Side-chain swaps in a minibinder for a sigma factor-like helix-turn-helix DNA-binding protein

The target, from Pseudomonadota, possibly one domain of the full protein: LHSEGLHLALASLAERSQRIISSRWLAGDNAKTLPDLAAELGVSAERVRQIEPQAMKKMKTALLKSEQGEV

The starting binder, 92 residues long: SEEDLMVMFFLYTDLVDDYIKKLARRRGERPSEEVEEKIRKAARKFARRNPKRARRFARLLKKAKKSKKARKELKKLRKSLGKDFEKEAKKL

Nothing was measured in the laboratory; every structure and outcome here was computed.

1. The first swap was F10L, in helix 1 of the binder. The starting design could not be placed reliably on the target, so the contacts of Phe10 were unknown. Predicted affinity improved, and the variant became the incumbent, the best design so far. Leu10 rested against the target's Lys60 and Leu63, where a smaller, aliphatic side chain may have fitted more easily than a ring.

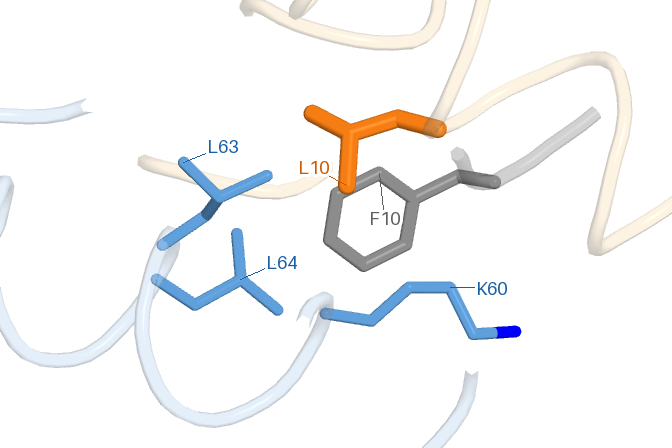
F10L beside target Lys60, Leu63 and Leu64, with the old side chain gray, the new one orange and the target's residues blue. The close-ups each come from a single predicted structure, whose polar contacts are dashed; only those that persist from model to model count as bonds in the text.

2. F9V/R30F/R48F altered three sites. Phe9, in helix 1, lay against the target's Ile21, Trp25, Met56, Met59, Lys60 and Leu63. Arg30, in a loop, touched target Arg49 and hydrogen-bonded to its backbone, while Arg48, in helix 2, paired with target Asp29. Together the swaps greatly weakened predicted binding and were discarded. No dependable pose remained. Lost hydrophobic bulk or lost polar bonds could have been responsible, but the effects could not be separated.

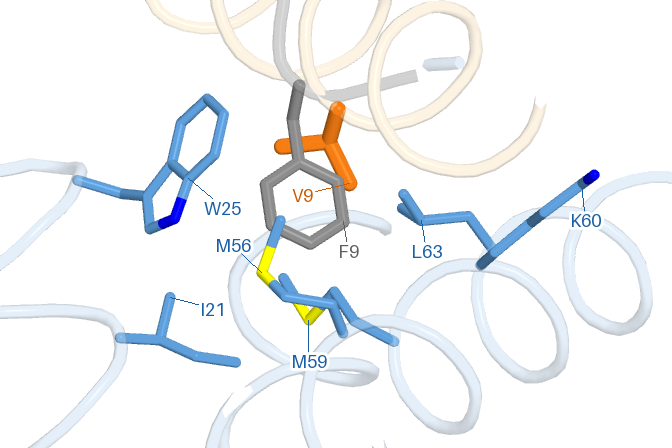
F9V with target Ile21, Trp25, Met56, Met59, Lys60 and Leu63.

3. I20K replaced a helix 1 isoleucine that had no lasting contact with the target. In this variant, computed recognition was better than in the incumbent, and the swap was kept. Lys20 made no lasting contact either, so any effect was presumably indirect. Elsewhere, binder Arg30 gained a salt bridge to target Glu46, and binder Arg40 exchanged its bridge to target Glu52 for a hydrogen bond to the Arg24 backbone.

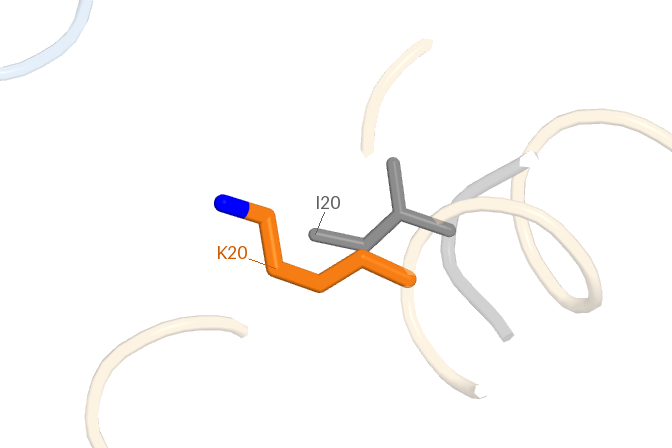
I20K, with no target residue near enough to be drawn.

4. T13E changed a helix 1 threonine that touched the target's Trp25 and Met56 and hydrogen-bonded to Lys60. Binding was predicted to improve, and the swap was carried forward. Glu13 packed against Met56 and Lys60 and formed a salt bridge with the lysine. A long acidic side chain probably suited this site, offering carbon to the methionine and an opposite charge to the lysine.

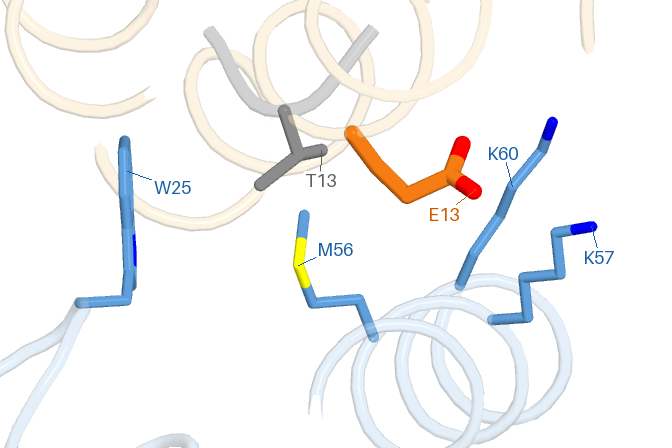
T13E with target Trp25, Met56, Lys57 and Lys60.

5. D14V replaced the next residue, an aspartate that only grazed target Lys60. With this swap, expected binding weakened sharply, and the incumbent stood. The variant had no reliable pose. So faint a contact hardly explained the loss, although removing negative charge near a lysine, or putting a β-branched residue into a helix, may have contributed.

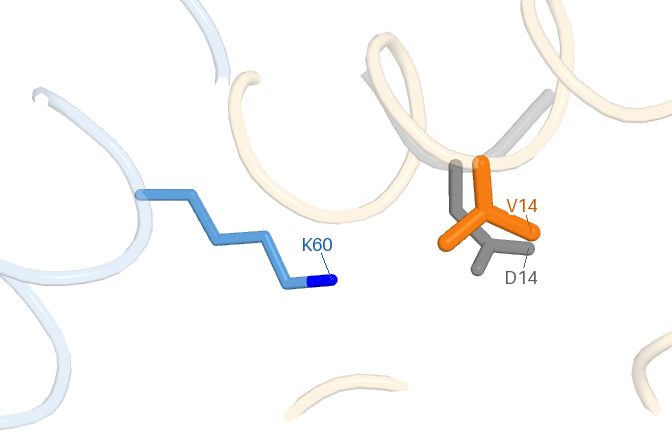
D14V beside target Lys60.

6. E37L acted on helix 2, where Glu37 formed a salt bridge with target Arg24, touched Leu34 and lay near the like-charged Glu52. The modeled complex suggested much looser binding, and the swap was rejected. Leu37 scarcely reached Arg24, and in helix 1 binder Asp17 lost its bridge to target Lys57. The charge pair with Arg24 may have helped to seat both helices.

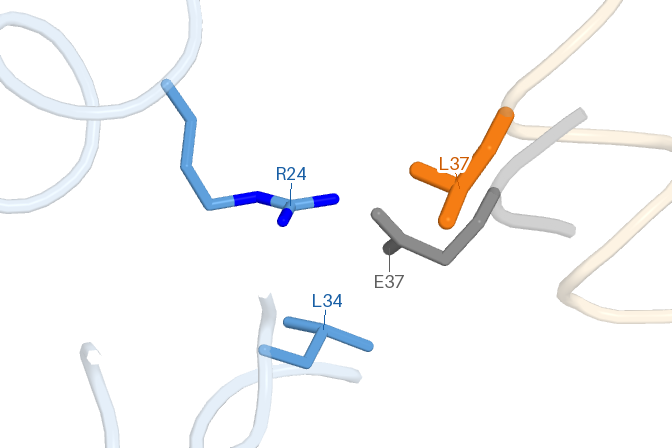
E37L with target Arg24 and Leu34.

7. F9M exchanged the phenylalanine lying in the largely hydrophobic patch around the target's Trp25 and Met56. Predicted affinity fell steeply, and Phe9 stayed. Met9 still touched Trp25, Met56, Met59 and Leu63, but no longer Ile21 or Lys60. A flexible chain apparently filled this patch less well than a broad, rigid ring.

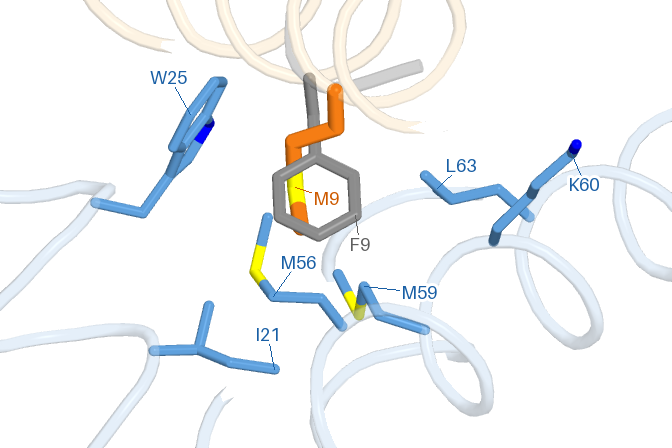
F9M among target Ile21, Trp25, Met56, Met59, Lys60 and Leu63.

8. L61T changed a helix 3 leucine that just brushed target Leu64. The swap greatly weakened modeled binding and was dropped. Thr61 actually packed against Leu64, so the local contact did not account for the result. Helix 1 lost contacts with target Met56 and Lys57, perhaps because the leucine had supported the binder's own fold.

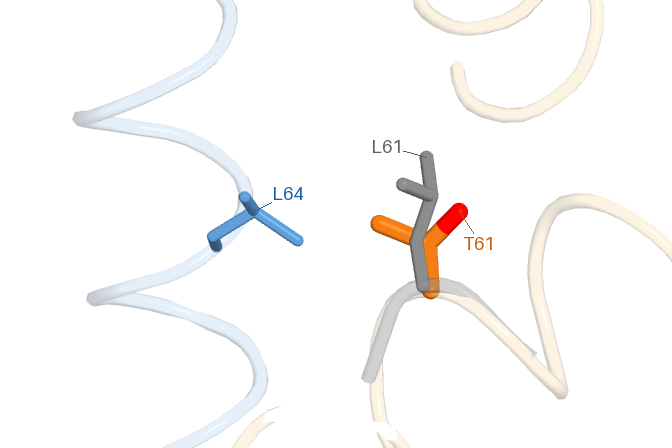
L61T beside target Leu64.

9. E36Q replaced a helix 2 glutamate that was salt-bridged to target Arg49. In this variant, predicted recognition was far poorer than in the incumbent, which was retained. Gln36 held no steady contact with the target. Because glutamine is nearly the size of glutamate, the missing charge was the likely cause.

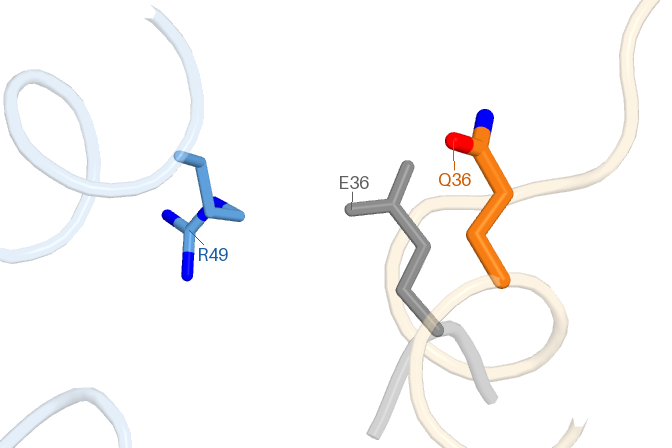
E36Q beside target Arg49.

10. E37Q put an amide in place of the carboxylate paired with target Arg24. Binding was predicted to deteriorate severely, and the swap was set aside. Gln37 hydrogen-bonded to Arg24 but no longer packed against Leu34. A neutral hydrogen bond seemed a poor substitute for the salt bridge.

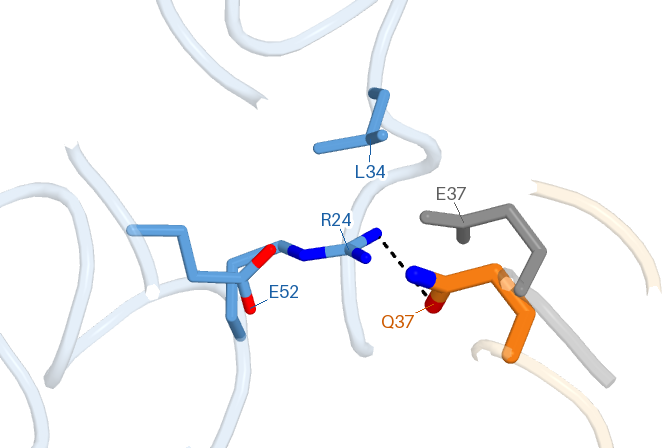
E37Q with target Arg24, Leu34 and Glu52.

11. E37W placed a large aromatic side chain at the same site, where the glutamate touched target Arg24 and Leu34. With it, computed binding weakened greatly, and the incumbent remained. Trp37 lay against Arg24, while helix 1 lost salt bridges to target Lys57 and Lys60. Tryptophan can stack favorably with arginine, but here that apparently did not make up for the charge.

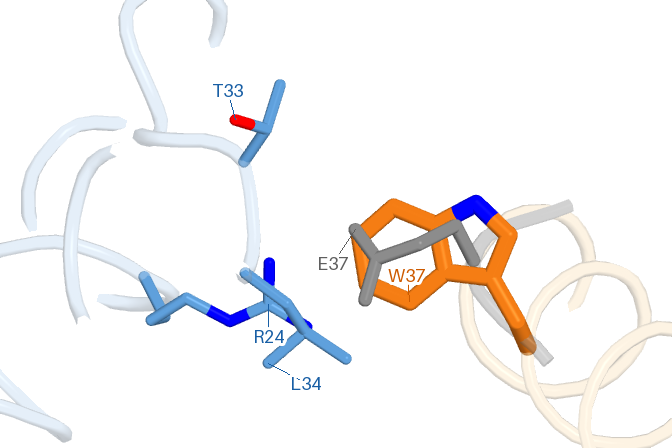
E37W with target Arg24, Thr33 and Leu34.

12. E37D shortened the side chain paired with target Arg24 by one methylene group. The modeled complex suggested tighter binding, and this variant became the incumbent. Asp37 kept the salt bridge, packed against target Thr33 and Leu34, hydrogen-bonded to the Leu34 backbone and was no longer close to Glu52. The shorter acid probably positioned its charge better. The gain came even though binder Glu13 lost its bridge to target Lys60.

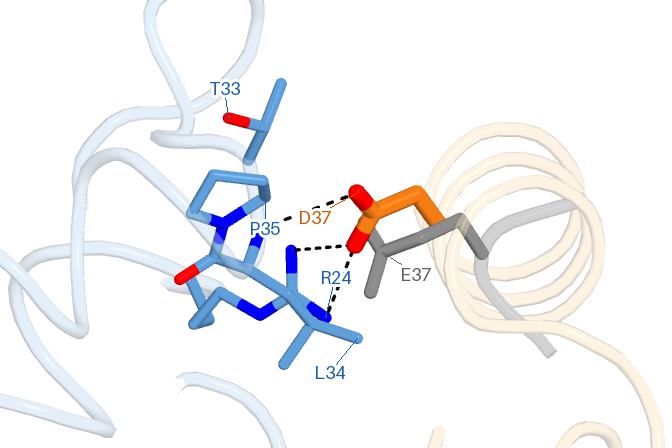
E37D with target Arg24, Thr33, Leu34 and Pro35.

13. R30E/E33V/F57L combined three swaps. Arg30 paired with target Glu46 and lay against Arg49; Glu33, in helix 2, touched target Leu34 and Arg49; Phe57, in helix 3, had no persistent target contact. Predicted affinity worsened greatly, and the set was rejected. Glu30 lost the salt bridge and hardly met Arg49, Val33 added contact with target Ala45, and Leu57 stayed clear of the target. The charge reversal was a plausible cause, though this variant did not isolate it.

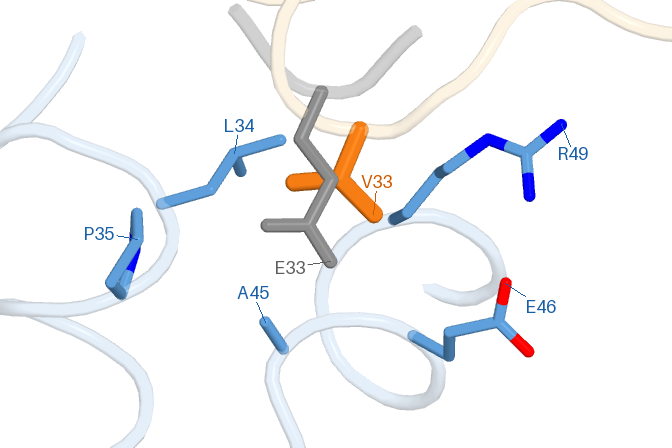
E33V with target Leu34, Pro35, Ala45, Glu46 and Arg49.

14. R30E alone reversed the charge of the loop arginine paired with target Glu46. This swap greatly weakened predicted binding, so Arg30 was retained. Glu30 made no stable contact, and the neighboring binder Pro31 lost its backbone hydrogen bond to target Arg49. The loop probably depended on its attraction to Glu46, and this swap could have sufficed to explain the preceding result.

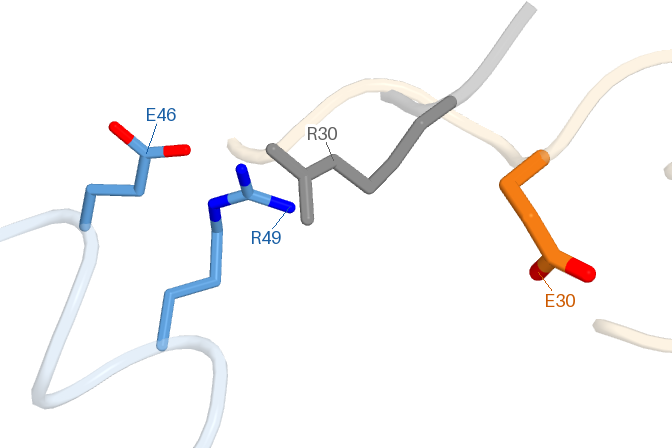
R30E with target Glu46 and Arg49.

15. Y12K replaced a helix 1 tyrosine that rested on the target's Trp25 and Met56. In this variant, computed recognition was far poorer, and the incumbent was unchanged. No trustworthy pose emerged. With the surrounding residues as they then stood, the ring's packing may have been hard to spare.

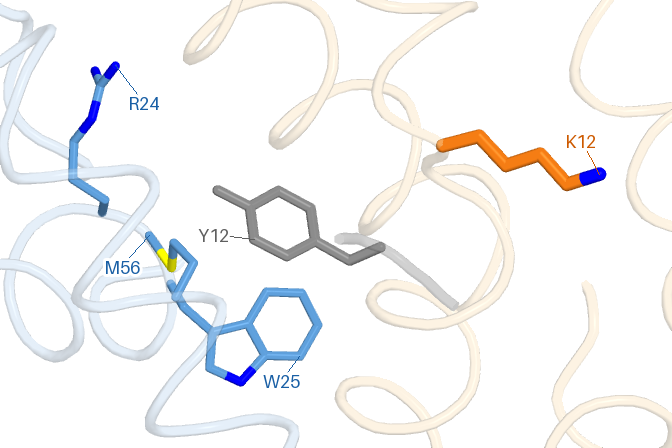
Y12K, with the variant laid onto the earlier design's pose, beside target Arg24, Trp25 and Met56.

16. E36A cut back the glutamate paired with target Arg49. Binding was predicted to deteriorate markedly, and the swap was discarded. Ala36 had no lasting target contact. Binder Glu33 formed a bridge to Arg49 instead but lost its packing against target Leu34. As with glutamine, the result suggested that the negative charge was needed at position 36 itself.

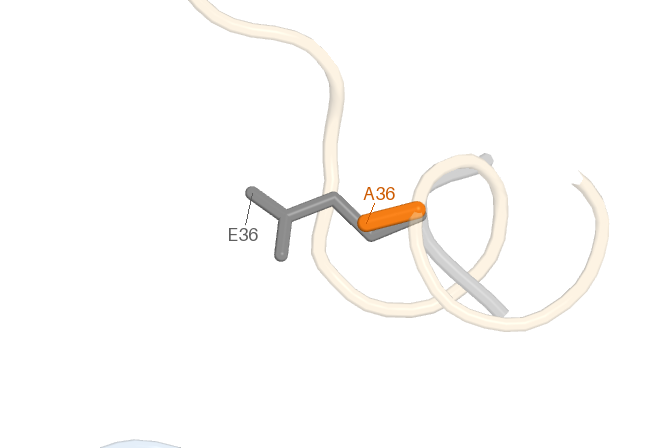
E36A, with the old binder laid onto the new pose and no target residue near enough to be drawn.

17. R44T changed a helix 2 arginine that hydrogen-bonded to the backbone of target Arg24 and Gly28 and packed against Trp25 and Gly28. With this swap, expected binding weakened, and the incumbent held. Thr44 retained only the Trp25 contact. It was probably too short to make the backbone bonds, and in this setting nothing seemed to compensate.

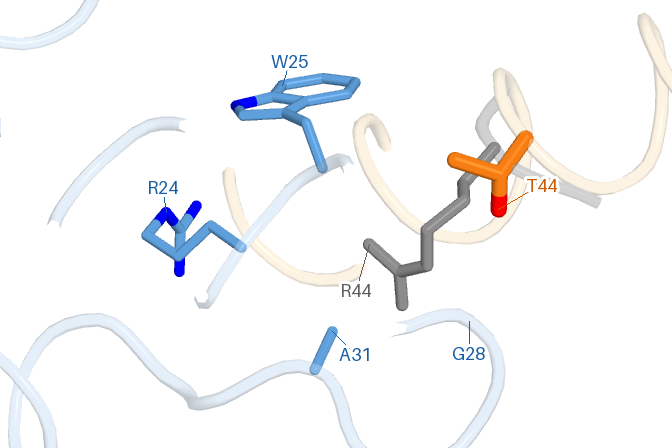
R44T with target Arg24, Trp25, Gly28 and Ala31.

18. K62M replaced a helix 3 lysine that lay against target Glu67 and formed a salt bridge with it. The modeled complex suggested far looser binding, and Lys62 was kept. Met62 touched Glu67 and target Leu1 but offered no charge. The added nonpolar contact apparently could not replace the ion pair.

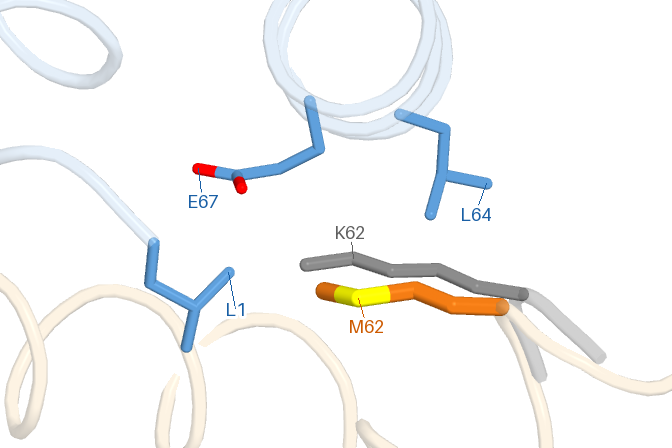
K62M with target Leu1, Leu64 and Glu67.

19. Y12K/E33V/R44T brought together three swaps seen earlier. Tyr12 touched the target's Trp25 and Met56, Glu33 touched its Leu34 and Arg49, and Arg44 bonded to its backbone at Arg24 and Gly28. Predicted affinity improved, and all three were adopted. Lys12 packed against Trp25 and hydrogen-bonded to its backbone, Val33 nestled against Leu34, Pro35, Ala45 and Arg49, and Thr44 had no steady contact. Binder Phe9 regained target Ile21 and Leu26, and binder Glu13 recovered its bridge to target Lys60. Y12K and R44T had each fared worse alone, so their effects depended on context. Lys12 may have taken over from Arg44 as a backbone hydrogen-bond donor near Trp25, but no single swap could be credited.

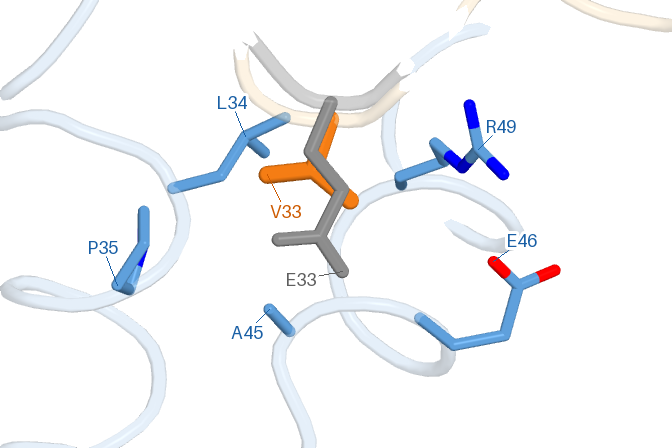
E33V against target Leu34, Pro35, Ala45, Glu46 and Arg49.

The best design overall carried F10L/Y12K/T13E/I20K/E33V/D37 in place of Glu37/R44T, seven swaps in all. It had a confidently modeled interface and far better predicted binding than the starting design.

Its sequence: SEEDLMVMFLLKEDLVDDYKKKLARRRGERPSVEVEDKIRKAATKFARRNPKRARRFARLLKKAKKSKKARKELKKLRKSLGKDFEKEAKKL

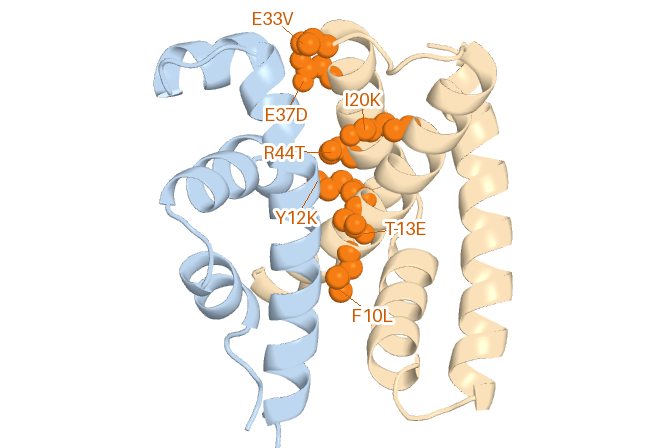
The whole final complex, with the target pale blue, the binder pale orange and the side chains that differ from the start as orange spheres.

The predictions favored a hydrophobic anchor flanked by matched charges. In binder helix 1, the anchor was Phe9, whose ring lay among the target's Ile21, Trp25, Leu26, Met56, Met59 and Leu63, with leucine preferred to phenylalanine at position 10. Beside it, the acidic Glu13 and Asp17 met target Lys57 and Lys60.

Along the loop and helix 2, the favored pairs were binder Arg30 with target Glu46, binder Glu36 with target Arg49, and an acid at position 37, preferably aspartate, with target Arg24. Binder Arg48 also paired with target Asp29, though it was never varied alone. In helix 3, lysine was preferred at position 62, opposite target Glu67. Binder Lys12, Val33 and Thr44 were favored only as a set.

The predictions argued against replacing the Phe9 ring, neutralizing the charges at binder positions 36, 37 and 62, or reversing the charge at position 30. They also favored keeping binder Asp14 and Leu61 and adopting Lys20, although these residues had made little or no direct contact with the target.